# Nanobody variants against a bacterial four-helix bundle protein

The target was a bacterial four-helix bundle protein. The nanobody was modelled against a helical surface formed by segments from near both ends of the chain.

Target sequence: MRNFRELKVWEKSHAFVLGVYRATRRFPDDERYGLTSQVRRSSASVPSNLAEGCGRRTDKDLAHFCDIAMGSACEAEYQLILAKDLEYIDIELHRKLEDQLLEIKRMLSSFTSAVRARSDQ

Starting nanobody sequence: ELQLVESGGGLVQAGGSLTVSCAASGFTDIPFLMGWSRQAPGKERELVAAITLLGRTDYADTVKGRFTISRDNAKNTLYLQMNSLKPEDTAMYYCAADWLLIDYEELGKADYWGQGTQVTVSG

Modelled complex:
């Protein structure tokens, strides 16, 4: 069992979620149950899956939840592209959010690899 | 309008203490990363300290053990308690804030900066 609050990737992903909530406040009302809800859910799933994996007993389970977190990050990445192309967020805001998300994906990949290396021991 | 306003600077003798503060106004949400940089005359700006929304702090090696950063999220105010001050701490101290950055090393990339407050340590 691990303390997810000690993970840098968790803290980074939590900050990203708060950024997504801020960015989506100005989406059109007819997206409330559409893209707004979807991108908030996919972004929040990243730190949520990290936290759940840290609560599991084995490193193999932790690595599995890290894979799910990566999938959620990729889903959010697409949804931010869509938000930009629909002009719900401007190019500069999209670039800032995307840069943060790409860093999260790199951190997830590195963390997952380290966890798997331990589980093979 | 989003503004950071520093205050509390002044003249202090070596070995003394001083608290500088930074009020954030016009912010509807609390910034994730806040921190301090400083610039002495003729020198490059350097990072001093940073604190995240979750309370994680980082400090420059030159100030560790002497300076304490804190924030009051209800007042949206950042503080830097400076103890055991030295003449080399003399600088303009700038407040910075960002919504998405989390790392002390990234503070220089912050979107919002104050005008600075002068701290002068005589000695």
């Amino acid at each position: 069992m691990r303390n997810f609050r000690e993970l840098k990737v968790w803290e980074k992903s939590h900050a990203f979620v708060l950024g997504v909530y801020r960015a989506t406040r100005r989406f059109p009302d007819d997206e409330r149950y559409g893209l707004t809800s979807q991108v908030r859910r996919s972004s929040a799933s990243v730190p949520s899956n990290l936290a759940e994996g840290c609560g599991r007993r084995t490193d193999k389970d932790l690595a599995h939840f890290c894979d799910i977190a990566m999938g959620s990050a990729c889903e959010a990445e697409y949804q931010l592209i869509l938000a930009k192309d629909l002009e719900y967020i401007d190019i500069e805001l999209h670039r800032k959010l995307e840069d943060q998300l790409l860093e999260i994906k790199r951190m997830l990949s590195s963390f997952t690899s380290a966890v798997r290396a331990r589980s093979d021991q | 309008e989003l503004q950071l306003v520093e205050s509390g600077g002044g003249l202090v003798q070596a070995g003394g203490s001083l608290t500088v503060s930074c009020a954030a106004s016009g912010f509807t949400d609390i910034p994730f990363l806040m921190g301090w940089s400083r610039q002495a005359p003729g020198k490059e700006r350097e990072l001093v300290a940073a604190i995240t929304l979750l309370g994680r702090t980082d400090y420059a090696d030159t100030v560790k053990g002497r300076f304490t950063i804190s924030r009051d999220n209800a007042k949206n105010t950042l503080y830097l308690q400076m103890n055991s001050l030295k003449p080399e701490d003399t600088a303009m101290y700038y407040c910075a804030a960002d919504w998405l950055l989390i790392d002390y090393e990234e503070l220089g990339k912050a979107d919002y900066w104050g005008q600075g407050t002068q701290v002068t340590v005589s000695g």

All structures were predicted, and every binding outcome was inferred from them rather than measured. Residues are numbered sequentially along each chain, not by an antibody scheme.

In the starting model, the nanobody's CDR1 loop reached target E11, A15, L18, R22 and R25, while CDR2 lay by K8, W10, E11 and H14. CDR3 bridged this region and target K96, L97 and Q100. Each trial mutated the current lead, initially the starting design, and was compared with it.

## Trial 1: E to D at position 106

Changing E to D at position 106 reduced predicted binding. In CDR3, E106 had formed a salt bridge with target K12, and the variant could not be placed reliably on the target. Aspartate keeps the charge but is one carbon shorter, so reach may have mattered.

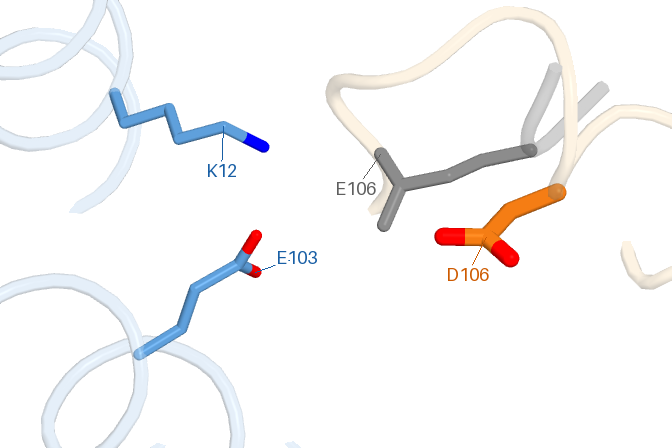
E to D at position 106 beside target K12 and E103, with the old side chain gray, the new one orange and target residues blue. In every panel, a dashed line is a polar contact in that particular model; the text goes by what most predictions agree on, which may be fewer bonds.

## Trial 2: L to N at position 54

With L to N at position 54, predicted binding was reduced. This CDR2 leucine had rested against target W10 and H14, and the variant's binding geometry was uncertain. A polar amide was probably a poor substitute for a hydrophobic side chain beside those rings.

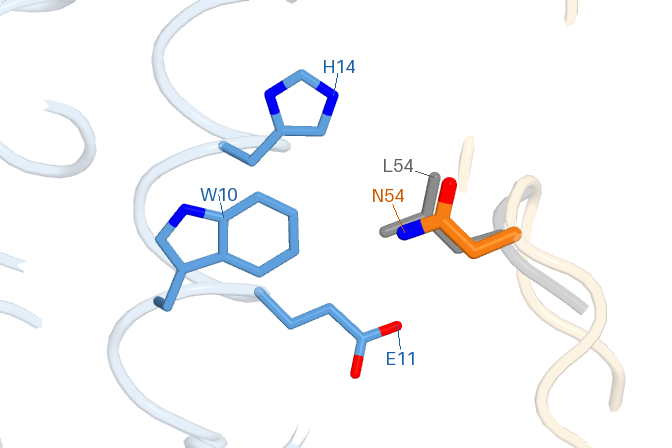
L to N at position 54, laid onto the earlier design's pose, with target W10, E11 and H14.

## Trial 3: I to K at position 102

Mutating I to K at position 102 greatly reduced predicted binding. I102 in CDR3 had lain against target E11 and K12, and no dependable complex emerged with lysine. Isoleucine likely suited the hydrocarbon stems of these charged residues, whereas lysine brought a positive charge near K12.

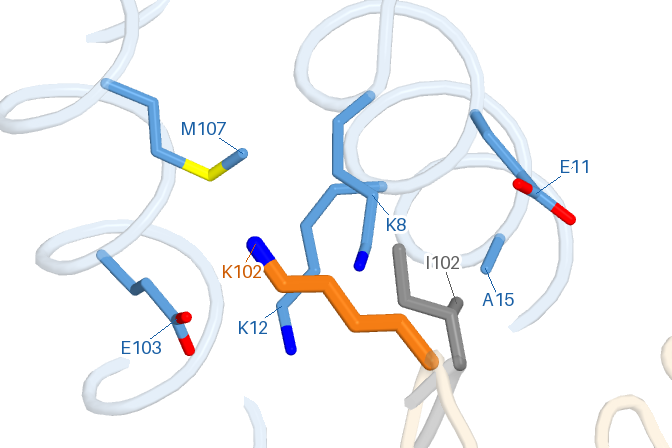
I to K at position 102, laid onto the earlier design's pose, with target K8, E11, K12, A15, E103 and M107.

## Trial 4: F to Y at position 32 and W to L at position 99

Together, F to Y at position 32 and W to L at position 99 reduced predicted binding. F32 in CDR1 had contacted target E11, A15 and L18, and W99 in CDR3 had leaned on target R22. The new contacts were uncertain. Either the added hydroxyl or the lost aromatic face could have been responsible.

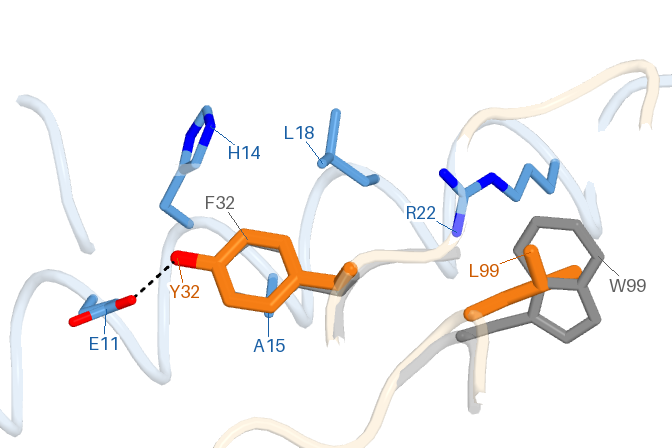
F to Y at position 32 and W to L at position 99, with target E11, H14, A15, L18 and R22.

## Trial 5: R to A at position 56

The mutation R to A at position 56 lowered predicted binding and left no convincing pose. R56 in CDR2 had formed a salt bridge with target E11 while sitting near the like-charged K8. Alanine removed both interactions, so the attraction had apparently outweighed the repulsion.

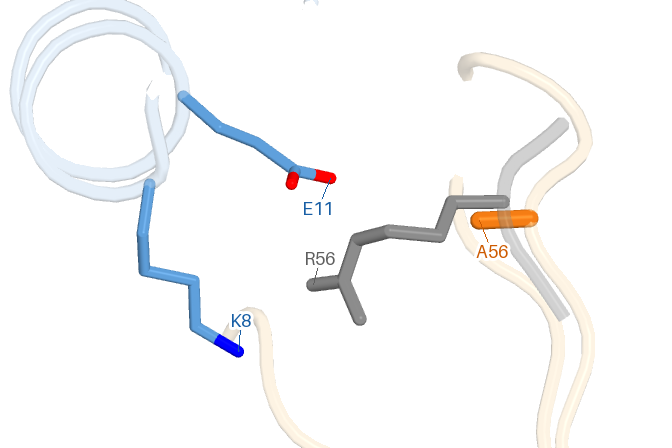
R to A at position 56, with target K8 and E11.

## Trial 6: W to F at position 99

Changing W to F at position 99 improved predicted binding, and this variant became the current lead. Both CDR3 side chains lay against target R22, so the contacts alone did not explain the gain. Aromatic rings pair well with arginine, and the smaller ring may have fitted more easily.

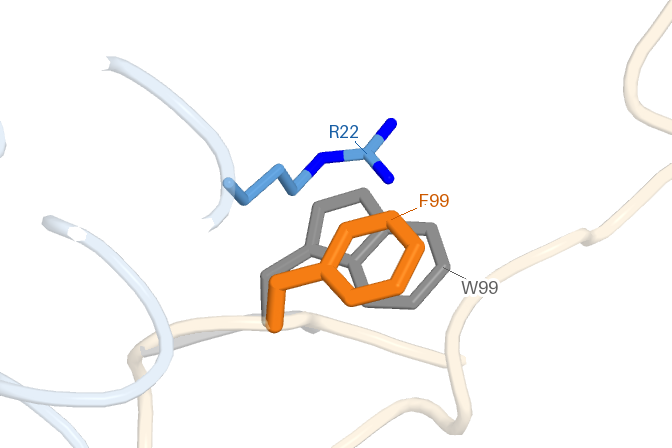
W to F at position 99, with target R22.

## Trial 7: T to N at position 28 and D to E at position 29

With T to N at position 28 and D to E at position 29, predicted binding was sharply reduced. In CDR1, T28 had only grazed target R25, whereas D29 had formed salt bridges with R22 and R25. The variant had no reliable placement. A longer acid may have upset those bridges, but neither mutation was tested alone.

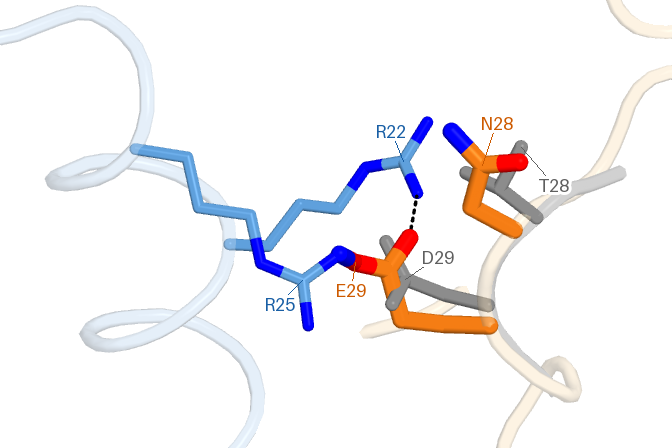
T to N at position 28 and D to E at position 29, with target R22 and R25.

## Trial 8: E to D at position 106

Applied to the lead carrying F99, E to D at position 106 greatly reduced predicted binding. Binder E106 had made only marginal contact with target K12 in this lead, yet shortening it left the complex poorly defined. That contact did not account for so large a loss.

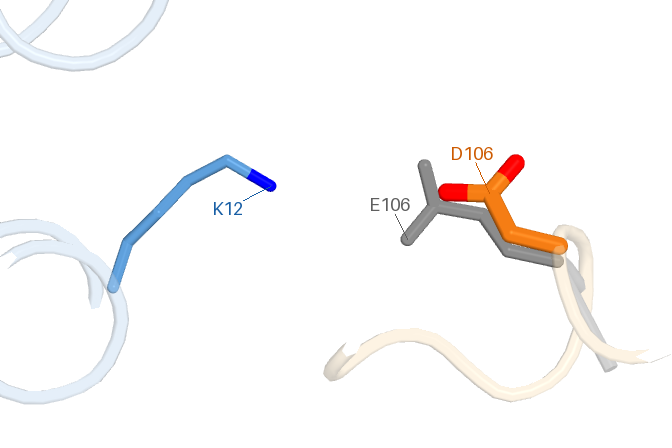
E to D at position 106, with target K12.

## Trial 9: F to T at position 32

The mutation F to T at position 32 improved predicted binding. Phenylalanine had touched target E11, A15 and L18, while threonine kept only A15. Elsewhere, binder D103 gained a salt bridge with target K12, suggesting that less bulk in CDR1 let CDR3 settle differently. T32 joined F99 in the current lead.

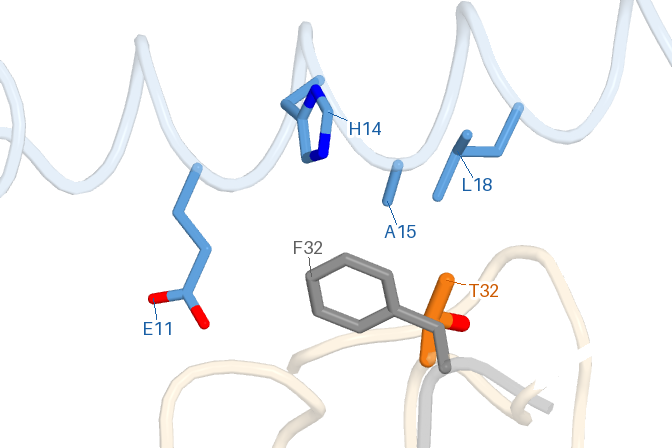
F to T at position 32, with target E11, H14, A15 and L18.

## Trial 10: I to F at position 102

Changing I to F at position 102 strongly reduced predicted binding. Isoleucine had fitted against target K8, E11 and K12, whereas phenylalanine met K12, A15 and Q100. Binder D98 gained a salt bridge with target K96, and binder E106 a hydrogen bond to target Q100, but these did not compensate. The larger ring may have pushed CDR3 into a poorer arrangement.

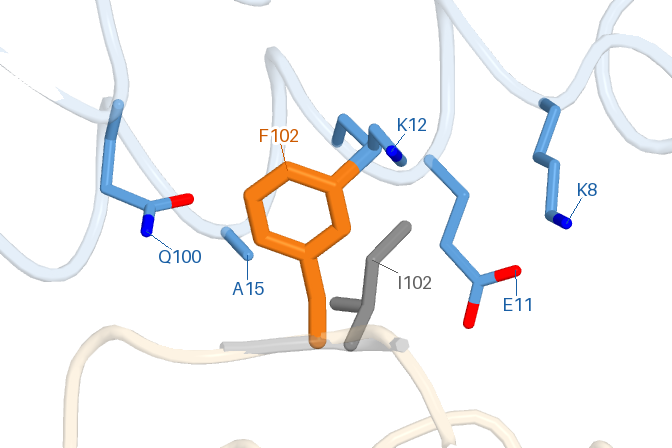
I to F at position 102, with target K8, E11, K12, A15 and Q100.

## Trial 11: L to F at position 100

After L to F at position 100, predicted binding was greatly reduced. The CDR3 leucine had nestled against target K96, L97 and Q100. Phenylalanine kept those partners, reached target L93 and added a backbone hydrogen bond to Q100. The contacts did not explain the loss, although the ring may have been too bulky.

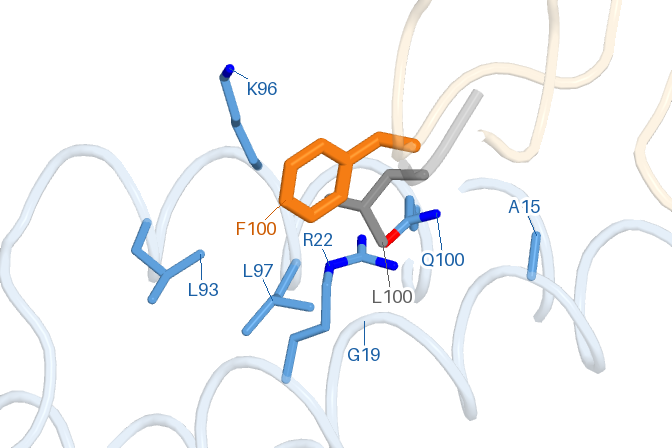
L to F at position 100, with target A15, G19, R22, L93, K96, L97 and Q100.

## Trial 12: I to V at position 102 and D to K at position 111

Combining I to V at position 102 with D to K at position 111 sharply reduced predicted binding, and no trustworthy pose resulted. Valine trimmed the side chain that had met target K8, E11 and K12. Lysine reversed the charge of the CDR3 residue that had paired with target K96. Repulsion was a plausible cause, but the two effects could not be separated.

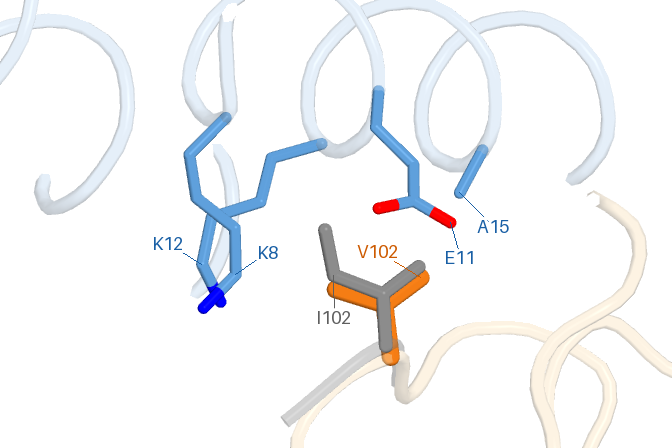
I to V at position 102, with target K8, E11, K12 and A15.

## Trial 13: L to E at position 100

Mutating L to E at position 100 caused a large reduction in predicted binding. Leucine had contacted target K96, L97 and Q100, while the glutamate variant could not be confidently positioned. Despite the nearby lysine, burying a charge against L97 was probably costly.

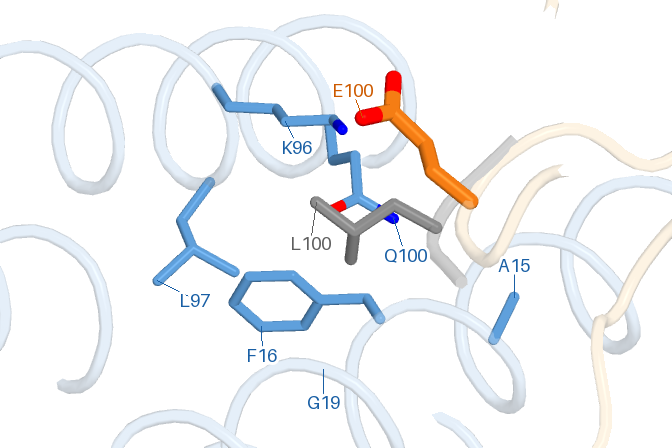
L to E at position 100, with target A15, F16, G19, K96, L97 and Q100.

## Trial 14: D to E at position 111

With D to E at position 111, predicted binding was essentially unchanged, and the current lead kept D111. The salt bridge with target K96 gave way to a glancing contact. That bridge therefore seemed dispensable, at least while the side chain stayed acidic.

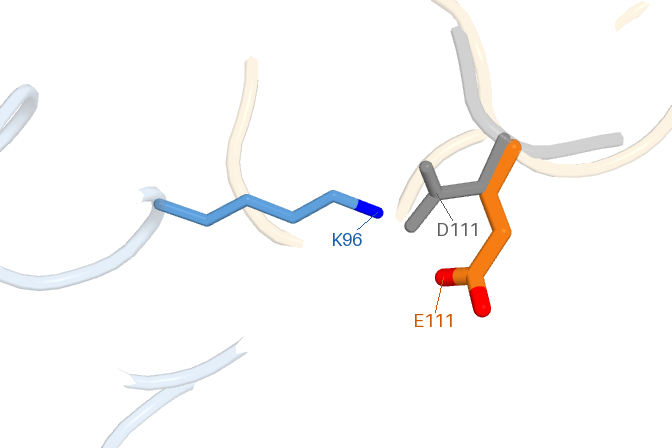
D to E at position 111, with target K96.

## Trial 15: L to F at position 53 and L to I at position 54

Pairing L to F at position 53 with L to I at position 54 improved predicted binding, and both CDR2 mutations were kept. L53 had only brushed target L18, whereas F53 spread across E11, H14, A15 and L18. I54 contacted target W10 and E11, as L54 had in the preceding lead. The ring may have filled space vacated by binder F32, although neither mutation's contribution was isolated.

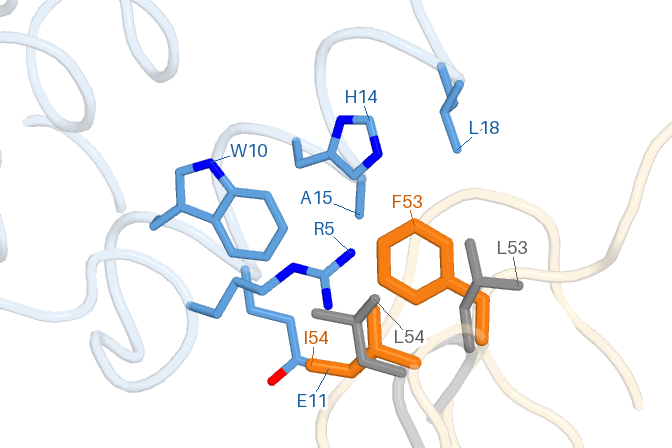
L to F at position 53 and L to I at position 54, with target R5, W10, E11, H14, A15 and L18.

## The best design and what the target favored

The best design carried F to T at position 32, L to F at position 53, L to I at position 54 and W to F at position 99. Its predicted binding was greatly improved over the start, and its interface was modelled with confidence.

Final nanobody sequence: ELQLVESGGGLVQAGGSLTVSCAASGFTDIPTLMGWSRQAPGKERELVAAITFIGRTDYADTVKGRFTISRDNAKNTLYLQMNSLKPEDTAMYYCAADFLLIDYEELGKADYWGQGTQVTVSG

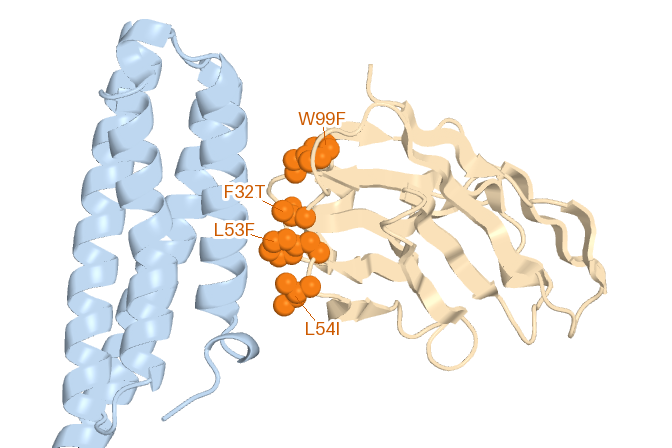
The whole final complex, with the target pale blue, the binder pale orange and side chains that differ from the start as orange spheres.

The predictions favored hydrophobic side chains of well-matched size. In CDR3, these were leucine at 100 against target K96, L97 and Q100, isoleucine at 102 against target K8, E11 and K12, and phenylalanine at 99 against target R22. In the other loops, they favored a small threonine at 32 beside target A15, with phenylalanine at 53 over target H14 and L18 and an aliphatic residue at 54 by target W10.

Around this core, the favored designs kept complementary charges: binder D29 with target R22 and R25, binder R56 with target E11, and binder D103 with target K8 and K12. Either acid served at 111 near target K96, while glutamate was preferred to aspartate at 106. The predictions argued against aromatic bulk at 100 or 102, glutamate at 100, lysine at 102, a polar amide at 54 and removal of the arginine at 56.